# Editing an antibody Fv against the E3 SUMO-protein ligase pli1

Target, pli1 from Schizosaccharomyces pombe: YSRPFAPVVHSRIRFRKSPFYDILEQFNAPFVVPACVGTRNTISFSFHVTPPALSKLLNDPKQYRVYLFSTPSETIGFGNCLMEFPTPQMELRINNQVAHANYRRLKGKPGTTNPADITDLVSKYAGPPGNNVVIYYMNSTKSYSVVVCFVKVY

Starting heavy and light chains, each numbered sequentially: VH: EVQLVESGGGLVQPGGSLRLSCAASGFTFSDYYIHWVRQAPGKGLEWVAYITPYSGYTRYADSVKGRFTISADTSKNTAYLQMNSLRAEDTAVYYCARWLYRAFDIWGQGTLVTVSS VL: DIQMTQSPSSLSASVGDRVTITCRASQSISSYVAWYQQKPGKAPKLLIYKASSLQSGVPSRFSGSRSGTDFTLTISSLQPEDFATYYCQQYDNLPYTFGQGTKVEIK

Predicted starting complex, target first:
């Protein structure tokens, strides 16, 4: 006799609204970055830019951006999720290029971290080289869920 | 020189299946989204589906989701539309078309699918 | 879904006439609208993309414009080869949707 274990699976993450951007589309199912204490870890996943989103990125890059978001996996079912990276001891690469983002929170205050703007690293082609995300990290005490989103910036 | 050619259309009974092909030449096939767009006789255009040929990402119109499957073989520069559980309302000329960031700039000549008893 | 309502559904015109065709989007969209020409038995041919940009090889008598949710295709001086059906298409969001078409006929 075993009881079914079926964790709640969320296909979308609802982040707290921002006055600086609207999230128009989420490109990937939430990808779990596992906890990693006392050692380093590397994880990777891919995302795909849809045809209308790519058209906007190429034609209107000041208004349309691609942001990478992260939040503790335990919180994704509740809405109003706050932006938080797994650890300041991380490196994000998009298509083999280092993304420049601020991974730190102000004095541990949730929601003080900006998502990473990865727009300039996103492939302008439908195929290879695709959009690969690699996260090198260490000393993350929680699991995090990561999504790449298409946004309109104000 | 840049060209898309559809094939595989024909007459099929309701509930039947048919596989369409879209052969590409004169451009780098894997760099573009490949779409299917259909046109019922005497009617307008309806978007059906797209694929990214190398990575295999797909999306479908609600009217065909669960019945149609788009695929690609990059070694043959060909996209496919597998149509199952066909209905009379699926009767149309089926076009494949190329997309990147402009509109549909290259279309095939179309292949007619007729679903009739 | 974004619906594109095209008008008129048909028109009759003479060679040399100025022809105007409109599409209205059912909701606010940006300038991601294209115009196609289709002749009987043929595939659509791209004329205009991003509301007003002329596709390579398309004659300069074709132009496109936008005012709010209204998008307009204009043929400044109609030629014999321009008698066809014209479609607008939004590509602001999936599913892509087309207007129902405007048939331009000889008077």

Every structure and outcome here reflects a model's prediction of the interface rather than a laboratory measurement.

## Step 1: light Ser30 to Tyr, Lys50 to Asn and Tyr96 to Val

Q: What comes of editing all three light loops?

A: The modelled interface deteriorates sharply. Originally, light Lys50 forms a salt bridge with target Asp60, light Tyr96 rests against target Pro52, and light Ser30 grazes the surface. The edited Fv cannot be placed reliably, and no single edit can be blamed.

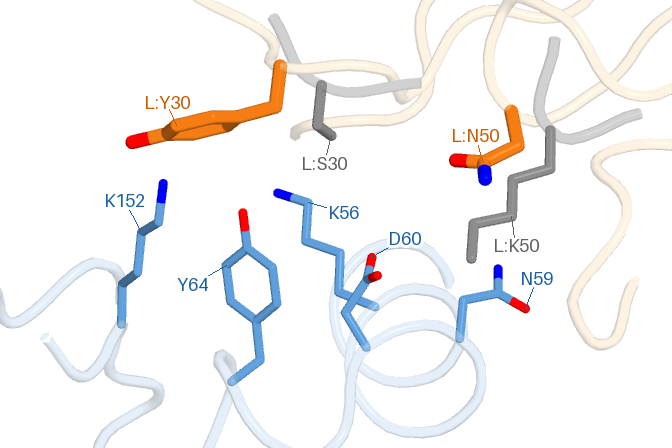
Light Ser30 to Tyr and Lys50 to Asn, old side chains gray and new orange, with target Lys56, Asn59, Asp60 and Tyr64 in blue. The close-ups each come from a single predicted structure, whose polar contacts are dashed; the text goes by what most predictions agree on, which may be fewer bonds.

## Step 2: heavy Tyr32 to His, Leu100 to Ser and Arg102 to Asn; light Lys50 to Tyr

Q: How do these four edits fare together?

A: The design is more likely to bind, by the model, and becomes the running best. Heavy Asn102 hydrogen-bonds to target Asn59, where arginine had no lasting contact. Light Tyr50 also lies against that asparagine and replaces the salt bridge to target Asp60 with a hydrogen bond.

Heavy Ser100 gives up leucine's contact with target Tyr125, heavy His32 stays peripheral, and backbone bonds to target Ala126 and Gly127 disappear. Better polar pairing around target Asn59 may outweigh these losses.

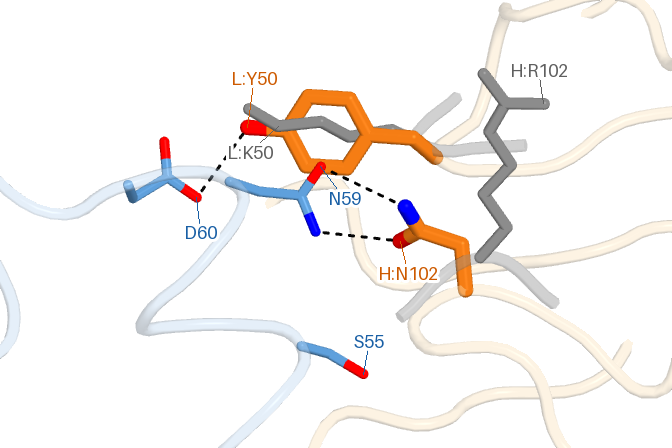
Light Lys50 to Tyr and heavy Arg102 to Asn, with target Ser55, Asn59 and Asp60.

## Step 3: light Tyr50 to Arg

Q: How does arginine compare with tyrosine in CDR-L2?

A: It is inferior by the score and is dropped. Arginine forms a salt bridge with target Asp60 and adds hydrogen bonds to target Asn59, so the contacts alone do not explain the decline.

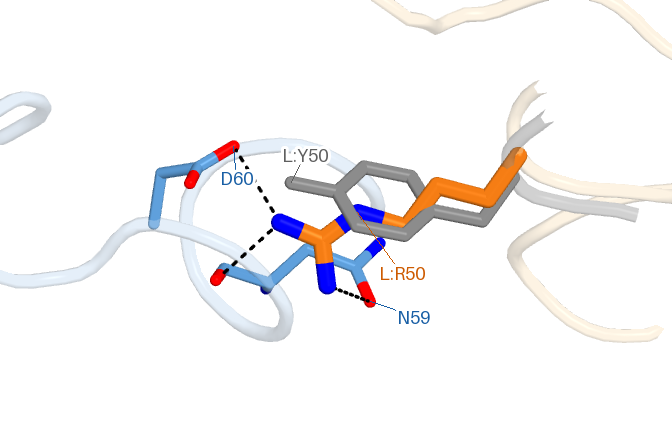
Light Tyr50 to Arg, with target Asn59 and Asp60.

## Step 4: heavy His32 to Tyr, Thr52 to Ser and Tyr54 to Ser

Q: What follows when CDR-H1 regains tyrosine and two CDR-H2 side chains shrink?

A: The combination is computed to be probably unfavorable, and the running best stands. Heavy Tyr54 had covered target Pro128 and Pro129, while the other two residues made only glancing contact. Losing the ring may matter, but the new placement is uncertain.

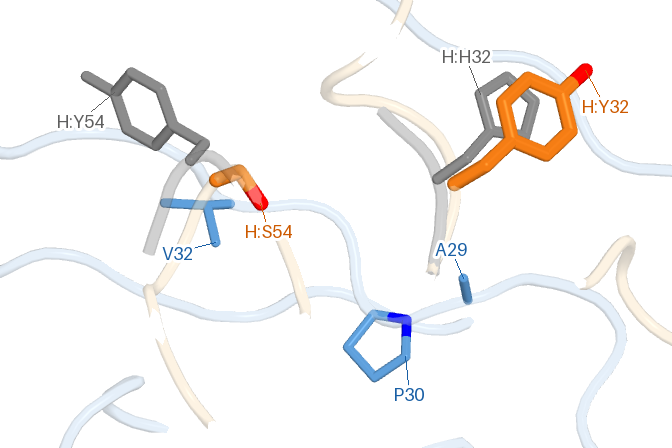
Heavy Tyr54 to Ser and His32 to Tyr, the old binder overlaid on the new pose, with target Ala29, Pro30 and Val32.

## Step 5: heavy Ser55 to Ala; light Tyr91 to Ser

Q: What does trimming these side chains do?

A: The design is far less likely to bind, by the model, and is set aside. The edits remove the light Tyr91 ring from target Ser55 and a heavy-chain hydroxyl near target Pro129. No dependable arrangement emerges to show which matters more.

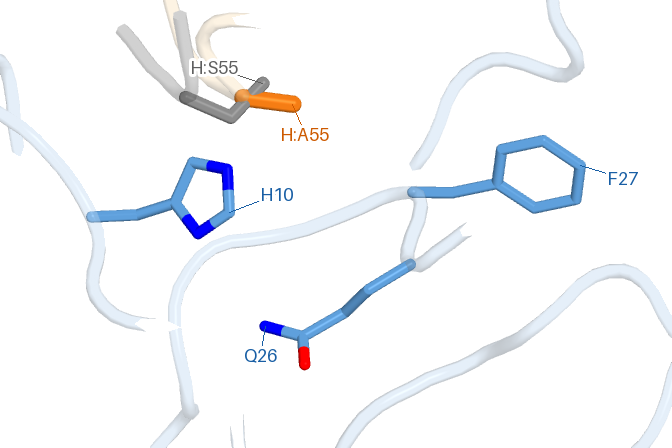
Heavy Ser55 to Ala, the old binder overlaid on the new pose, with target His10, Gln26 and Phe27.

## Step 6: light Asn93 to Asp

Q: What is the effect of another negative charge in CDR-L3?

A: The modelled interface improves, giving a new running best. Asparagine brushed target Pro52 and Lys56, whereas aspartate brushes only the proline. Longer-range attraction to the lysine is possible, but direct contacts do not explain the gain.

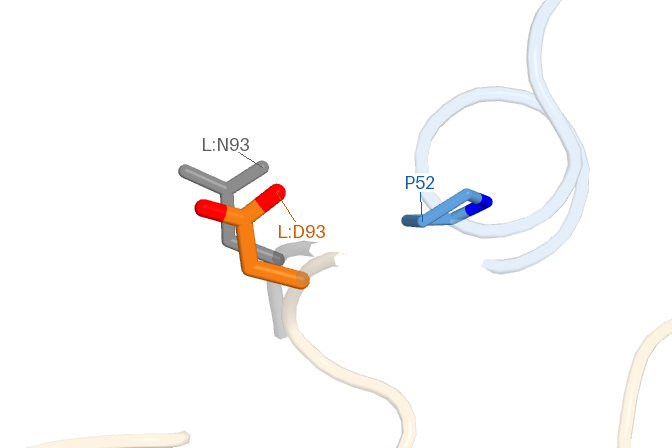
Light Asn93 to Asp, with target Pro52.

## Step 7: heavy His32 to Tyr; light Tyr50 to Lys and Tyr96 to Phe

Q: How do two reversions and a removed hydroxyl fare?

A: They are computed to be unfavorable and are not kept. Light Phe96 still meets target Pro51 and Pro52, and heavy Tyr32 has no stable partner. Light Lys50 loses tyrosine's hydrogen bond to target Asp60, a possible contributor.

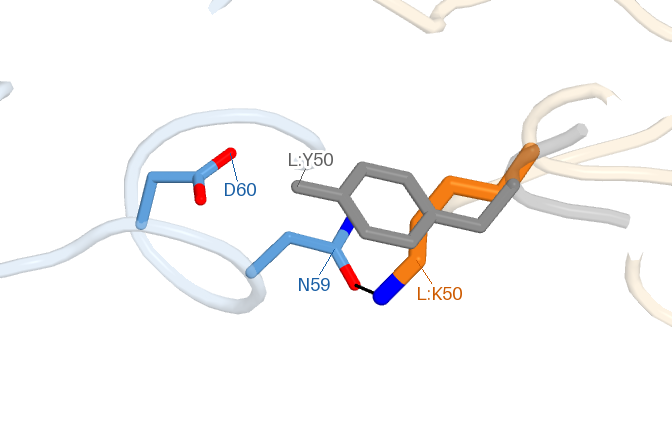
Light Tyr50 to Lys, with target Asn59 and Asp60.

## Step 8: light Tyr50 to Lys

Q: What does lysine do alone?

A: The modelled interface deteriorates, so tyrosine stays. Lysine forms a salt bridge with target Asp60, and heavy-chain backbone bonds return, but heavy-chain packing on target Pro128 and Phe47 is lost. Together with step 3, this suggests that a ring suits the site better than a flexible, positive side chain.

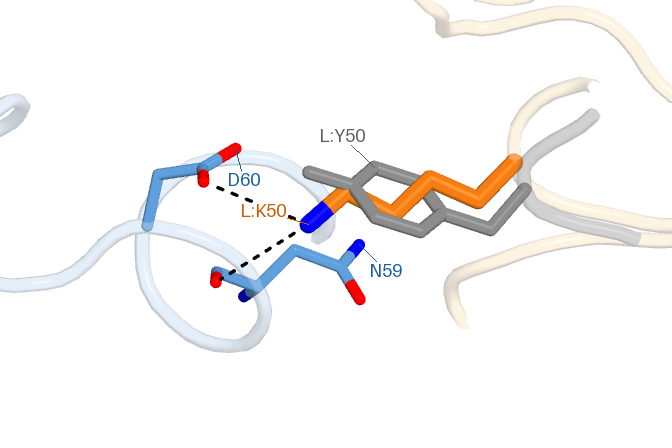
Light Tyr50 to Lys, with target Asn59 and Asp60.

## Step 9: light Ser31 to Asn and Tyr50 to Lys

Q: What if a CDR-L1 edit accompanies lysine?

A: The pair is inferior by the score, leaving the running best unchanged. Neither residue at light position 31 holds a target contact. Light Lys50 lies against target Asn59 without tyrosine's bond to target Asp60.

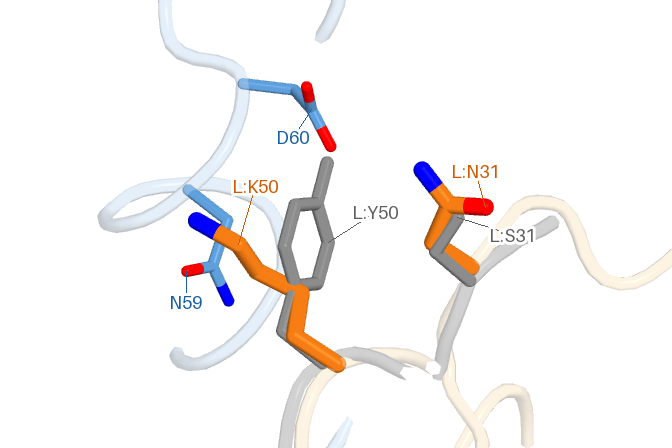
Light Tyr50 to Lys and Ser31 to Asn, with target Asn59 and Asp60.

## Step 10: heavy Ser55 to Thr; light Tyr50 to Arg

Q: How does arginine fare beside a CDR-H2 edit?

A: The design is about level by the score and is not adopted. Light Arg50 repeats its step 3 contacts, while heavy Thr55 skims target His48 instead of Pro129 and Gly130. Threonine may offset arginine's earlier cost.

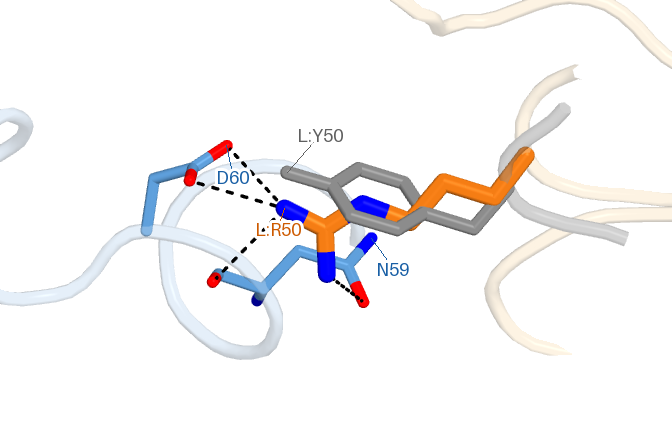
Light Tyr50 to Arg, with target Asn59 and Asp60.

## Step 11: heavy Ser55 to Thr; light Ser31 to Asn and Tyr50 to Lys

Q: What happens when threonine joins the step 9 pair?

A: The result is slightly superior by the score, and all three edits enter the running best. Only heavy Thr55 separates this design from step 9, so it accounts for that difference. It merely grazes target His48, but heavy Thr52 now packs there instead of on target Pro128. The added methyl group may subtly reposition the loop.

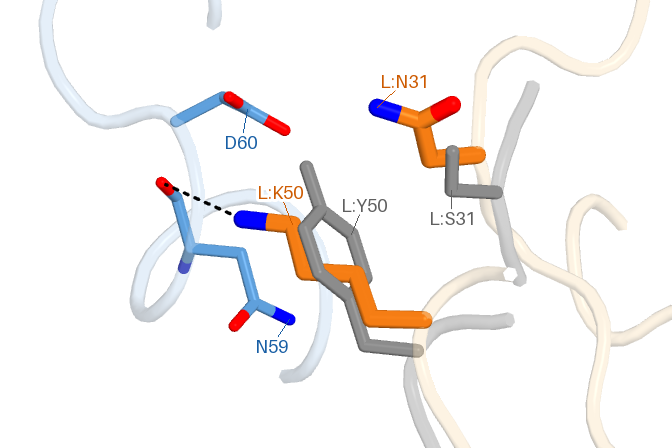
Light Tyr50 to Lys and Ser31 to Asn, with target Asn59 and Asp60.

## Step 12: heavy Tyr54 to Pro and Asn102 to Ser; light Tyr91 to Thr

Q: What comes of smaller residues at these positions?

A: Binding is much less likely, by the model, and the edits are discarded. Heavy Tyr54 had lain along target Gly127 to Pro129, heavy Asn102 had bonded to target Asn59, and light Tyr91 had covered target Ser55. Shorter replacements may not reach, though the new complex is too uncertain to tell.

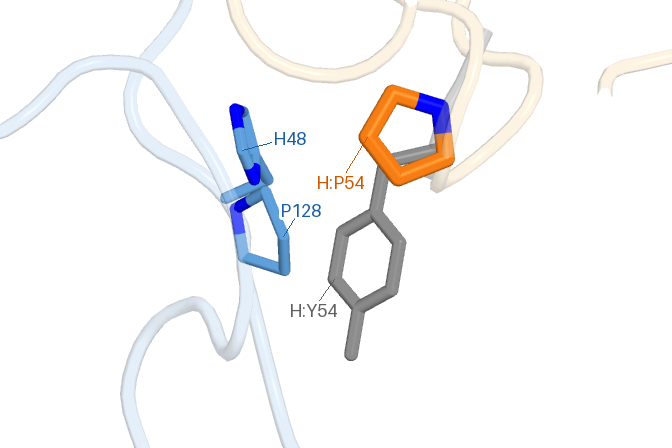
Heavy Tyr54 to Pro, the old binder overlaid on the new pose, with target His48 and Pro128.

## Step 13: heavy Tyr54 to Ser; light Tyr32 to Gln and Asp93 to Ile

Q: What does replacing two rings and an acid do?

A: The modelled interface deteriorates greatly, and the running best holds. Heavy Ser54 scarcely reaches target Pro128. Light Gln32 bonds to the target backbone at Pro52 and Lys56 but loses tyrosine's contacts with target Asn59 and Asp60. Light Ile93 has no consistent contact. Lost aromatic packing is a plausible cause, though it is not isolated.

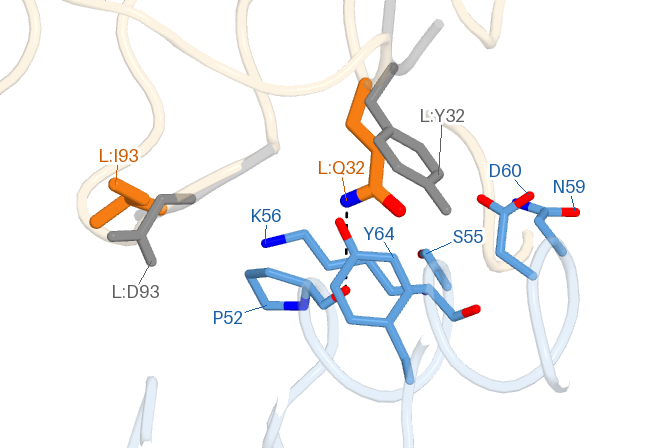
Light Tyr32 to Gln and Asp93 to Ile, with target Pro52, Lys56, Asn59 and Asp60.

## Step 14: heavy His32 to Tyr and Thr55 to Ser; light Ser28 to Asp

Q: How do two heavy reversions combine with an acid in CDR-L1?

A: They are computed to be unfavorable and are left behind. Heavy position 32 still skims target Ala126, and light position 28 remains unengaged. Heavy Ser55 trades a faint touch on target His48 for others on Ala126 and Gly130.

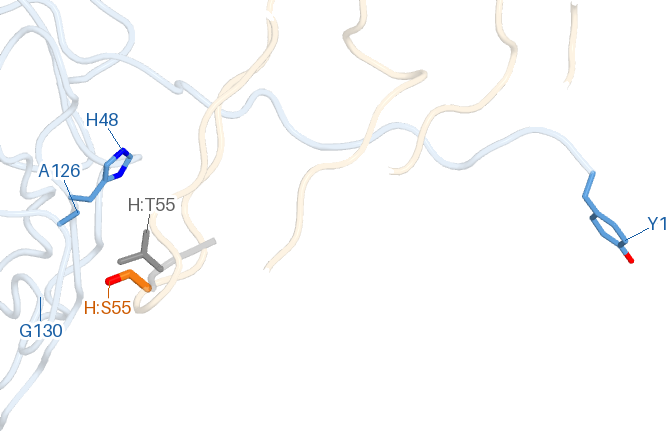
Heavy Thr55 to Ser, with target His48, Ala126 and Gly130.

## Step 15: heavy His32 to Tyr; light Ser28 to Asp

Q: What do these edits do with heavy Thr55 in place?

A: The design is about as likely to bind, by the model, so the running best remains. Neither position changes its contacts. The comparison points to the loss of heavy Thr55 as the cost in step 14.

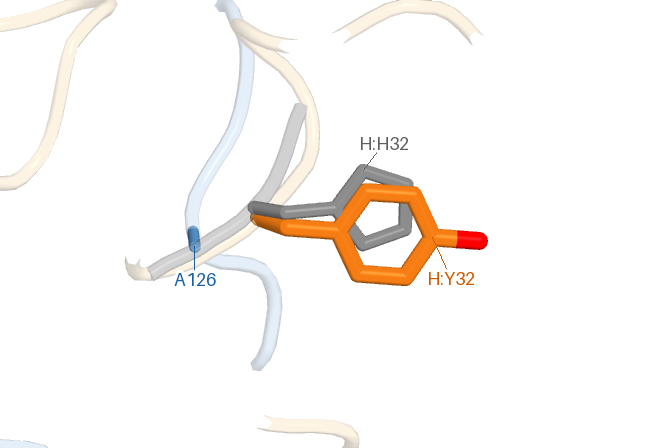
Heavy His32 to Tyr, with target Ala126.

## The resulting design

The overall best comes from step 11 and is far superior to the start by the score. It carries heavy His32, Thr55, Ser100 and Asn102 with light Asn31 and Asp93, while light position 50 is back to lysine.

Final sequences: VH: EVQLVESGGGLVQPGGSLRLSCAASGFTFSDHYIHWVRQAPGKGLEWVAYITPYTGYTRYADSVKGRFTISADTSKNTAYLQMNSLRAEDTAVYYCARWSYNAFDIWGQGTLVTVSS VL: DIQMTQSPSSLSASVGDRVTITCRASQSISNYVAWYQQKPGKAPKLLIYKASSLQSGVPSRFSGSRSGTDFTLTISSLQPEDFATYYCQQYDDLPYTFGQGTKVEIK

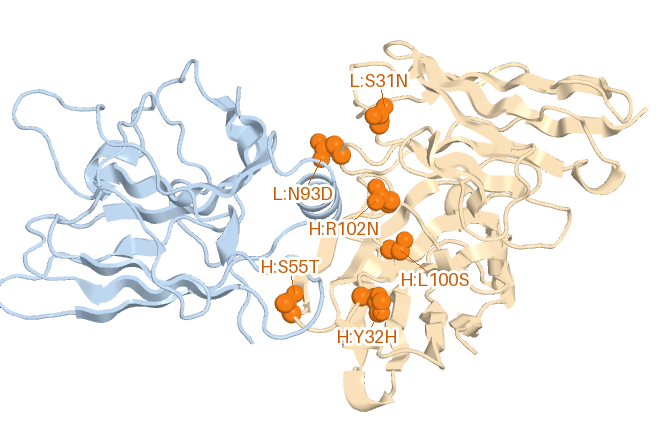
The final complex, target pale blue and binder pale orange, with side chains that differ from the start as orange spheres.

## What the predictions favor

The predictions favor aromatic side chains against the target's prolines: heavy Tyr33 and Tyr50 on Pro51, heavy Tyr54 on Pro128 and Pro129, and light Tyr96 on Pro52. Along the target helix, light Tyr91 covers Ser55, light Tyr32 spans Lys56 to Asp60, and heavy Asn102 offers an amide to Asn59. Salt bridges join heavy Arg59 to target Glu25 and light Asp92 to target Lys56, though no step tests them.

The clearest individual gains lie at the fringe, with threonine at heavy 55 and aspartate at light 93. At light 50, single edits favor tyrosine over lysine or arginine, even though the final design carries lysine, so an added salt bridge is no guarantee of a gain. Above all, the predictions disfavor combinations that replace interface tyrosines with smaller, nonaromatic residues.